# Nanobody mutations against a DUF960 domain-containing protein

The target is a DUF960 domain-containing protein from Bacillaceae.

Target sequence: MIEFYSWPLLKNYLITEYDFQEHGLEEAFSTFERKVILKHGLTTSAQPATFPFNWLTEDGVDVTLNFAFIFDEEEEEKKYAIVMY

Starting nanobody, numbered sequentially along the chain: QVQLVESGGGLVQPGGSLRLSCAASGFISSLSGMYWVRQAPGKGPEWLSHMSLPIGKAKYTDSVKGRFTISRDNAKNTLYLQMNSLKPDDTAVYYCVAVSYVRGETYYWGQGTQVTVSS

The two are predicted to dock like this:
Amino acid sequence: MIEFYSWPLLKNYLITEYDFQEHGLEEAFSTFERKVILKHGLTTSAQPATFPFNWLTEDGVDVTLNFAFIFDEEEEEKKYAIVMY
Amino acid sequence: QVQLVESGGGLVQPGGSLRLSCAASGFISSLSGMYWVRQAPGKGPEWLSHMSLPIGKAKYTDSVKGRFTISRDNAKNTLYLQMNSLKPDDTAVYYCVAVSYVRGETYYWGQGTQVTVSS
């Protein structure tokens, strides 16, 4: 599990390390995040539920990553996690 | 703290080959990607190659495509740059650079290793 404490950091990671297409990514991810948080809320669990997000790379490859939206009680802030199965 | 140590630099004739190594140690679990960067005298830094740690994808700048190969040994936490068909213009200090995105975009730099290509 790798964690990010802001969307700009997560965005840069996705583009640089997963080669995600940048066009439309922020809007699509924001919509995905909003839907998940409205339905399920933020979790404080050490083993959080994950939700799939699919996006295209610059090479046109479909990639699905599993995200958790976590409230970090120790830091008192939201973070994103990518969880590998 | 992350420490990066380059090795393998030296003097080589044009057309020769060298293999650079970069040993990573410390808190390396946060690293997301690694680069080779060179700086020739009187020039700005040139970002030559990138290795994505999660997917293993390599990318190269045009000036080194087909001559240089980035690779990684995960068991040893070591990044390599195989340099073939070396030219005098490849003379530079070569740096290993790692990036983390966790709490900020943080770049860790090695001290560099000198490569000199000369007759």

All structures and binding effects described here are predictions from modelled complexes, and none was measured.

## The CDR loops and the target's helical face

Step 1 made I55W/Y101K in the starting design, the first baseline. I55 in CDR2 lay against target Y18, and Y101 in CDR3 against target F4, N12, Y13 and E17. Predicted binding was greatly reduced, and the variant could not be placed reliably. Lysine may be a poor substitute for a ring in this partly aromatic patch, though the bulky tryptophan could also be responsible.

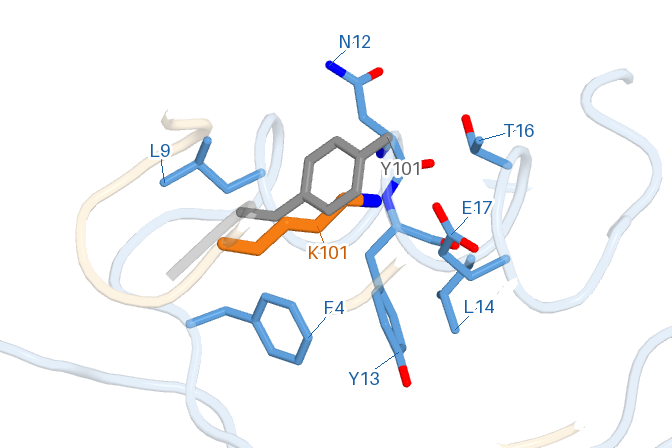
Y101K laid onto the earlier pose near target F4, N12, Y13 and E17, with the old side chain gray, the new one orange and target residues blue. Each close-up shows one of several predicted models, with close polar atoms joined by dashes; the text counts only contacts that most of the models share.

In step 2, S32I replaced a CDR1 serine that rested on target Y13 and E17. Computed binding went down. No dependable binding geometry emerged, but a branched hydrocarbon plausibly fits less well than a small hydroxyl beside that carboxylate.

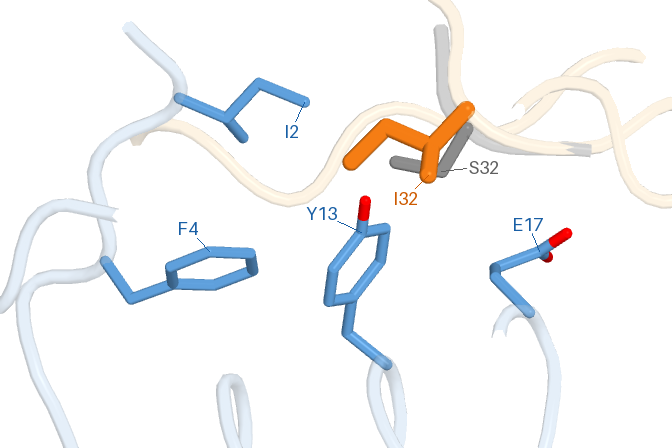
S32I with target I2, F4, Y13 and E17.

Step 3 tried G33Q at the next CDR1 position, where glycine only grazed target E17. The mutation was predicted to impair binding severely and left the nanobody's placement uncertain. There may be no room for a side chain here, or the loop may need glycine's flexibility.

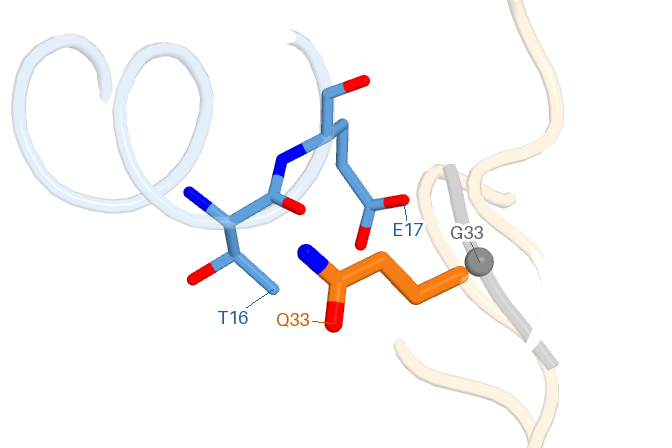
G33Q laid onto the earlier pose, beside target T16 and E17.

Step 4, G33K, put a positive charge at the same glycine near target E17. Computed binding fell sharply, again without a reliable model of the complex. With neutral and charged side chains both failing, space or backbone shape probably mattered more than any attraction to the glutamate.

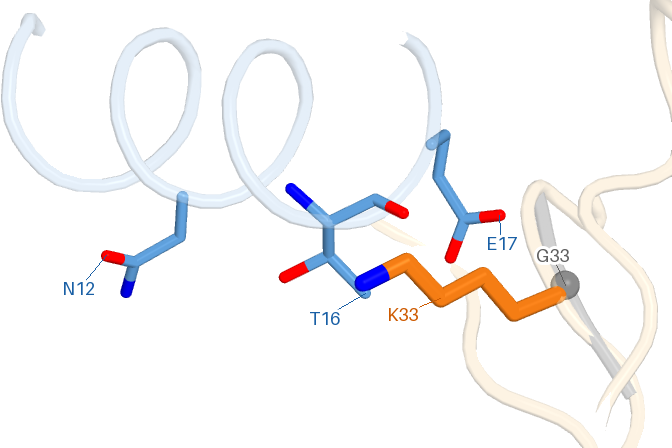
G33K laid onto the earlier pose, beside target N12, T16 and E17.

Step 5 combined S52G/R103F. S52 in CDR2 touched target E17 and hydrogen-bonded to its backbone, while R103 in CDR3 lay against target Y5 and E75 and formed salt bridges with E75 and E77. Predicted binding was much reduced, and no clear pose was found. Neither replacement can make the original side chain's polar bonds, so either could account for the loss.

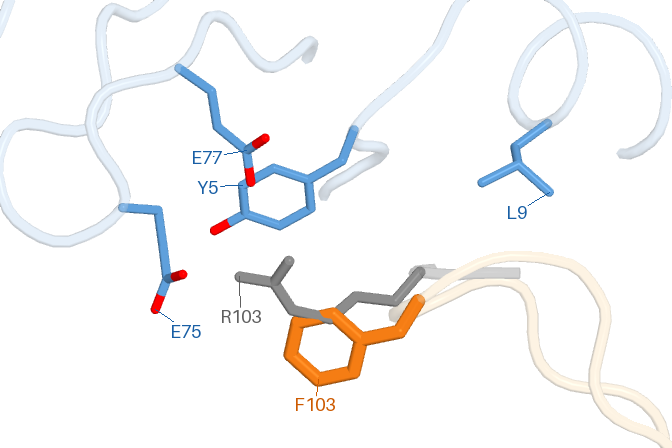
R103F laid onto the earlier pose, with target Y5, L9, E75 and E77.

## CDR3 and the region around target Y5

Step 6 introduced V102E/E105I in CDR3. V102 leaned on target Y5 and shared a backbone-to-backbone hydrogen bond with it, and E105 only brushed target L9 and N12. The pair was predicted to improve binding and became the baseline. E102 kept the backbone bond despite sitting near the like-charged target E3, while I105 remained in marginal contact. Isoleucine may suit the neighborhood of target L9 better than a carboxylate, but the contacts offered no clear explanation, and neither mutation was tested alone.

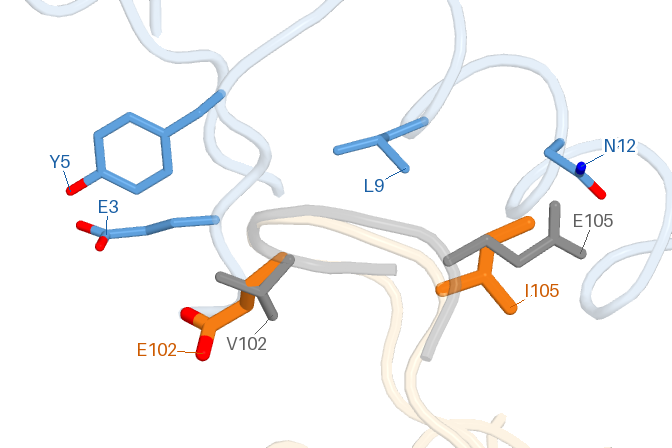
V102E/E105I with target E3, Y5, L9 and N12.

Step 7 enlarged two residues with S32T/Y101W. S32 sat against target Y13 and E17, and Y101, in its patch around target F4 and Y13, now also hydrogen-bonded to target E17. Computed binding went down. T32 kept the serine's contacts, and both W101 and I105 reached target L9, but the hydrogen bonds from positions 101 and 102 were gone. The extra packing apparently did not make up for them.

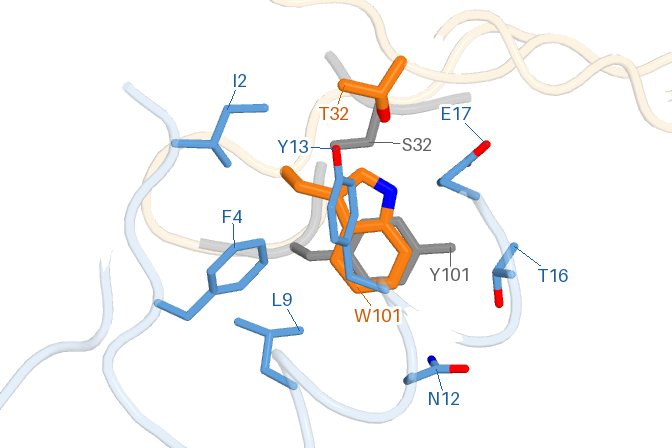
S32T/Y101W with target F4, L9, N12, Y13 and E17.

In step 8, E102Y/R103V changed the residue bonded to the target Y5 backbone and the arginine paired with target E75 and E77. Predicted binding was strongly reduced. Y102 hardly met target E3 and Y5, V103 only skimmed target L9, and Y101 lost its hydrogen bond to target E17. This stretch of CDR3 seemed to have lost its hold, although the two mutations could not be judged separately.

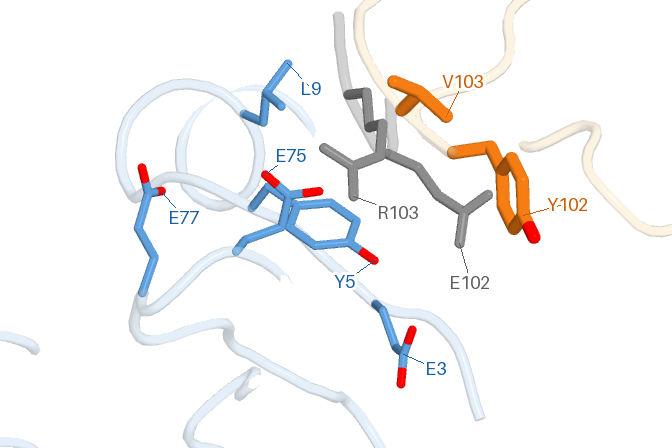
E102Y/R103V with target E3, Y5, L9, E75 and E77.

Step 9 tested R103H alone, at the arginine that spanned target Y5, E75 and E77. This was predicted to impair binding. Histidine still lay against target Y5 but made neither salt bridge, and E102 lost its backbone bond while I105 settled against target L9. Being shorter and mostly uncharged, histidine probably could not serve the two glutamates as arginine did.

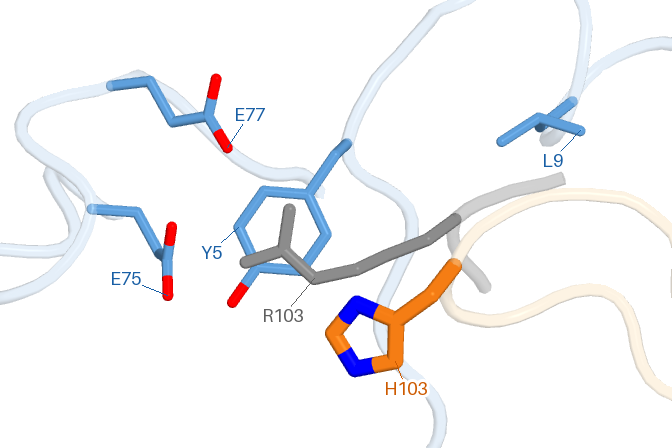
R103H with target Y5, L9, E75 and E77.

## Lightly contacting positions and their partners

Step 10 made G33V/P54I. G33 was at the edge of contact with target E17, and P54 in CDR2 nestled against target E17 and Y18. Computed binding dropped steeply, and the complex could not be modelled with confidence. The result matched the earlier intolerance of side chains at position 33, so it said little about the proline itself.

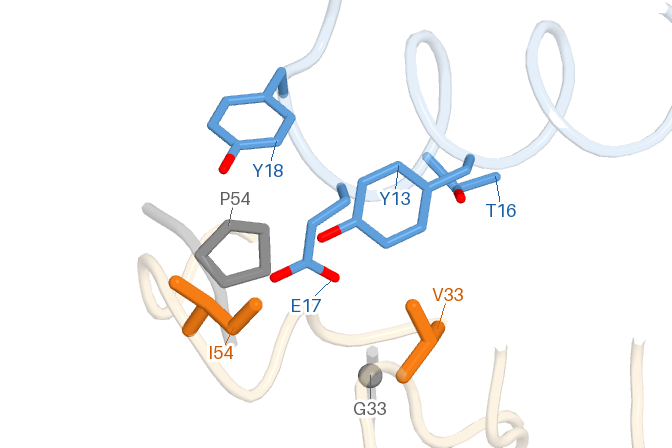
G33V/P54I with target Y13, T16, E17 and Y18.

Step 11, G104E, added a side chain to a CDR3 glycine that scarcely reached target L9. Predicted binding was improved, and the mutation joined V102E/E105I in the baseline. The glutamate made no more contact than glycine had, leaving the gain unexplained by its own interactions. It may have restricted the loop's flexibility while staying exposed to water.

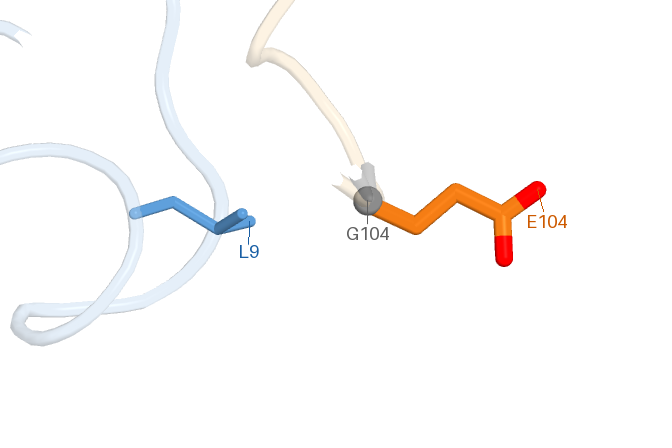
G104E beside target L9.

Step 12 paired two conservative mutations, Y35F/L53I. Y35 in CDR1 lightly touched target T16 and E17, and L53 in CDR2 was similarly marginal to target E17. Computed binding went down. F35 had no consistent target contact, I53 stayed peripheral, and E102 gained packing against target Y5. The tyrosine hydroxyl or the leucine's shape may have supported the site indirectly, but these small changes did not reveal a cause.

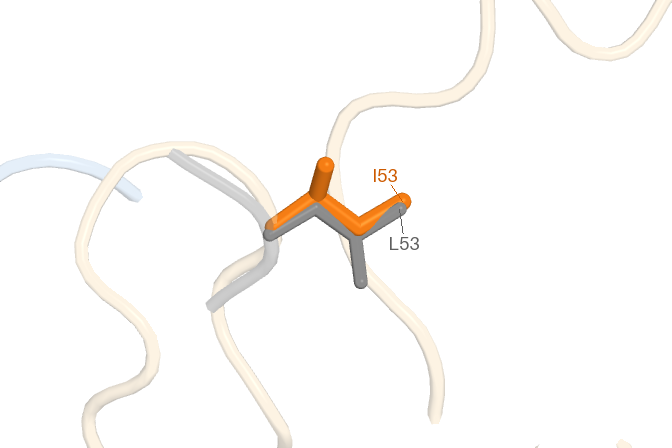
L53I, with no target residue close enough to be drawn.

In step 13, Y35P alone replaced that tyrosine near target T16 and E17. It was predicted to impair binding greatly. Proline made no lasting contact, and CDR2 lost the packing of H50 on target T16 and of K57 on target D19. Removing the ring and constraining the backbone probably disturbed the structure that supports these residues.

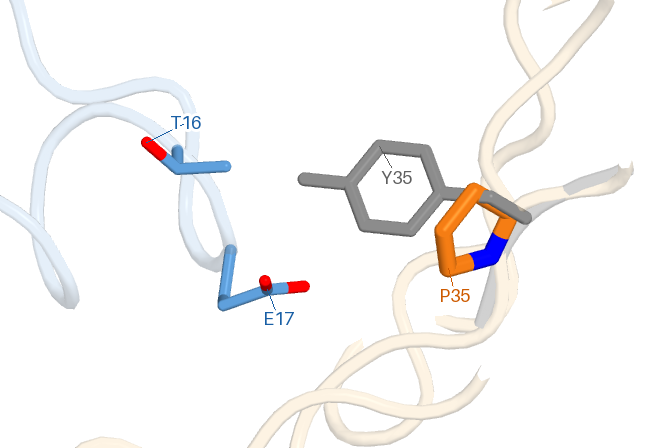
Y35P with target T16 and E17.

## Target E17, Y18 and the CDR3 contacts

Step 14 combined S32Y/R103Q, changing the serine against target Y13 and E17 and the arginine bridging target E75 and E77. Predicted binding was heavily reduced. Y32 touched target I2 and Y13 but no longer E17, Q103 retained only target Y5, and the E102 backbone bond disappeared. The missing charge likely contributed, as with histidine, and the large ring at 32 may have added to the cost.

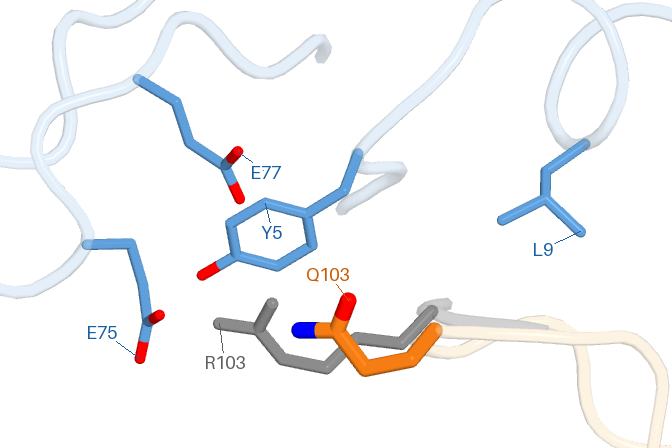
R103Q with target Y5, L9, E75 and E77.

Step 15 tried P54K/E102Q. P54 lay against target E17 and Y18, and E102 bonded to the target Y5 backbone close to target E3. Computed binding went down by a wide margin. K54 kept only target Y18, and Q102 lost the backbone bond. Y101 traded its hydrogen bond from target E17 to N12, I105 shifted from target N12 to L9, and R103 stopped packing on target E75. Any benefit from removing the charge repulsion was apparently outweighed by this rearrangement, which either mutation could have caused.

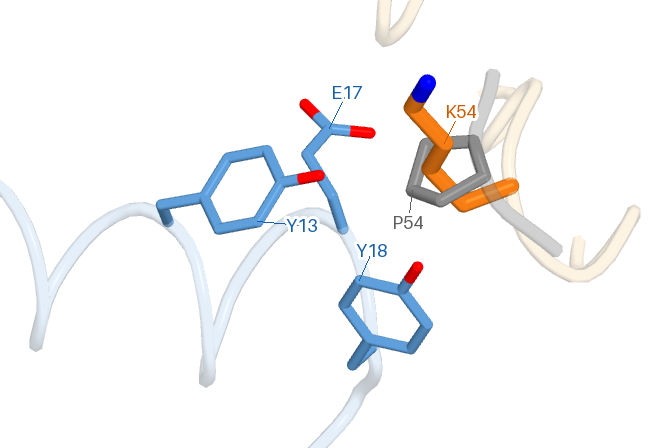
P54K with target Y13, E17 and Y18.

Step 16 made G33F/I105V, at the glycine bordering target E17 and the isoleucine that by then rested on target N12. The pair was predicted to impair binding severely, and no trustworthy pose resulted. A phenyl ring at position 33 could readily explain this, so the effect of the smaller valine remained unknown.

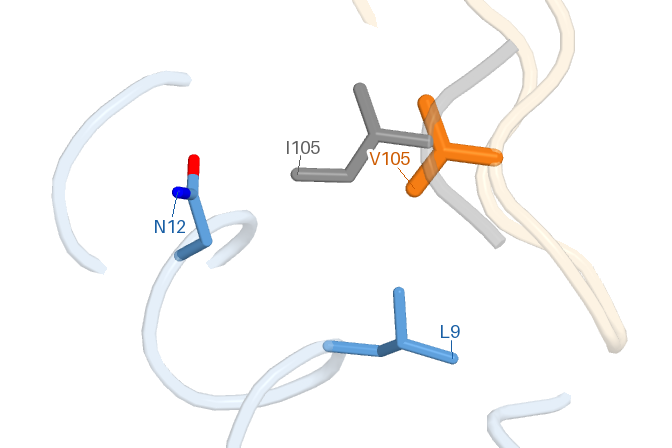
I105V laid onto the earlier pose, with target L9 and N12.

Step 17, S52A, removed only the hydroxyl of the serine bonded to the target E17 backbone. Predicted binding was greatly reduced. Alanine packed against target E17 and Y18 without that bond. Around it, Y35 gained a hydrogen bond to target E17, H50 shifted its packing from target T16 to E17, and S32 gained target I2, while both S32 and P54 lost their packing on target E17. The hydroxyl therefore seemed to hold the target's helix end in register with the loops.

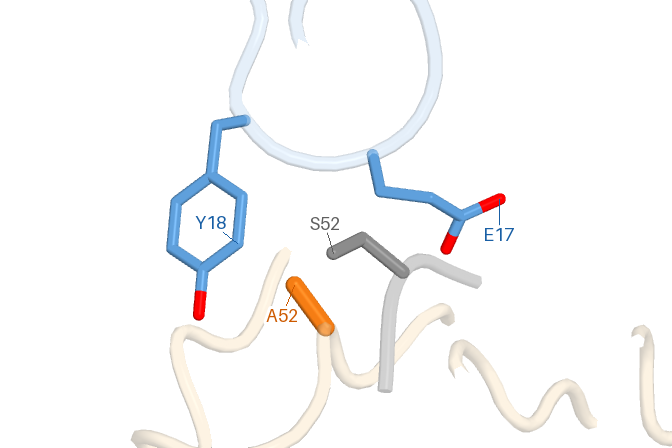
S52A with target E17 and Y18.

In step 18, Y35L/S52T altered the tyrosine near target T16 and E17 along with the same hydrogen-bonding serine. Computed binding fell far below the baseline, with no convincing placement of the nanobody. Threonine retains a hydroxyl, but its methyl group may crowd the site, and the loss of the ring at 35 was an equally possible cause.

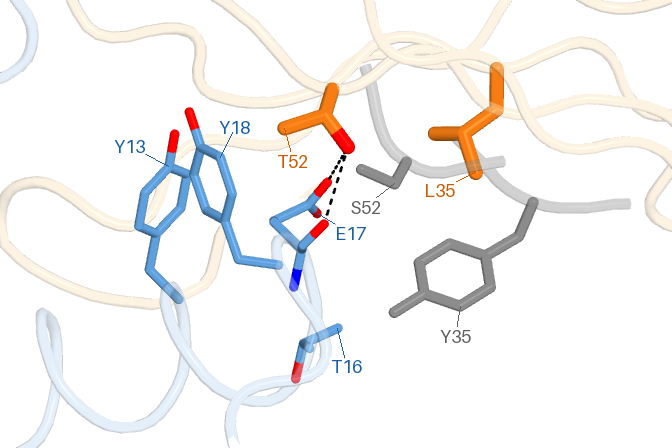
Y35L/S52T with target Y13, T16, E17 and Y18.

Step 19 tested E104Y, at the CDR3 glutamate that made only glancing contact with target L9. Predicted binding was reduced. Tyrosine touched that leucine no better, and E102 lost its backbone bond to target Y5 as I105 came against target L9. Since glutamate outperformed both glycine and tyrosine without added contact, this position probably acted through the loop's conformation.

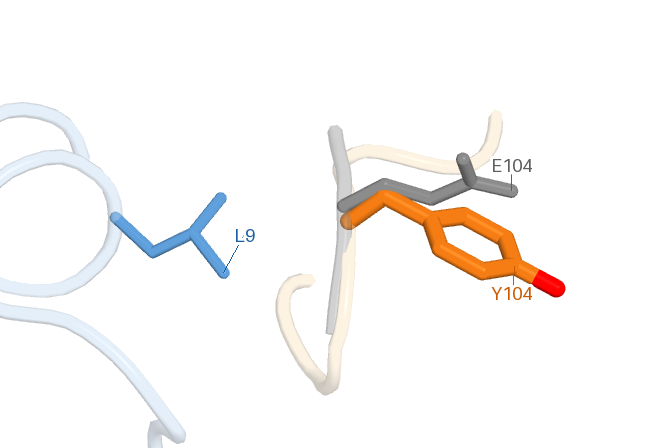
E104Y beside target L9.

## The resulting complex

The best design was the baseline from step 11, carrying V102E/G104E/E105I. Its predicted binding was much improved over the start, and its interface was modelled with moderate confidence.

Final sequence: QVQLVESGGGLVQPGGSLRLSCAASGFISSLSGMYWVRQAPGKGPEWLSHMSLPIGKAKYTDSVKGRFTISRDNAKNTLYLQMNSLKPDDTAVYYCVAVSYEREITYYWGQGTQVTVSS

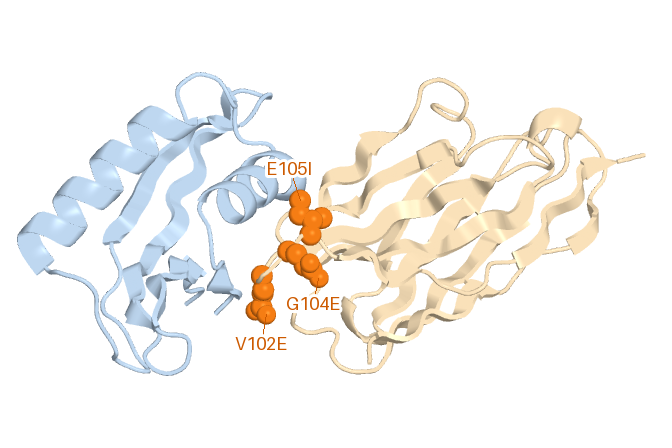
The final complex, with the target pale blue, the binder pale orange and the side chains that differ from the start as orange spheres.

## What this target wants from a binder

The predictions favored a close, partly polar fit around target E17. Binder S52 bonded to its backbone, H50 and Y101 also hydrogen-bonded to it, and S32 and P54 packed against it. Single mutations supported a small serine at 32, glycine at 33 and the serine hydroxyl at 52. Y101, which also covered target F4, N12 and Y13, and P54 and I55, which covered target Y18, were changed only in pairs, so the case for keeping them was less direct.

Positive residues met the acidic groups on either side. Binder R103 bridged target E75 and E77, and every variant lacking it had lower predicted binding. Binder K57 paired with target D19 and D59, and K59 with target D19, although neither lysine was mutated.

In CDR3, the predictions favored E102 and I105 as a pair, together with a glutamate at the barely contacting position 104. The backbone bond from binder 102 to target Y5 was lost in several poorer variants and appears worth preserving. The predictions argued against any of the tested side chains at 33, bulk at 32, proline at 35, tyrosine at 104, and trading the polar anchors at 52 and 103 for packing alone.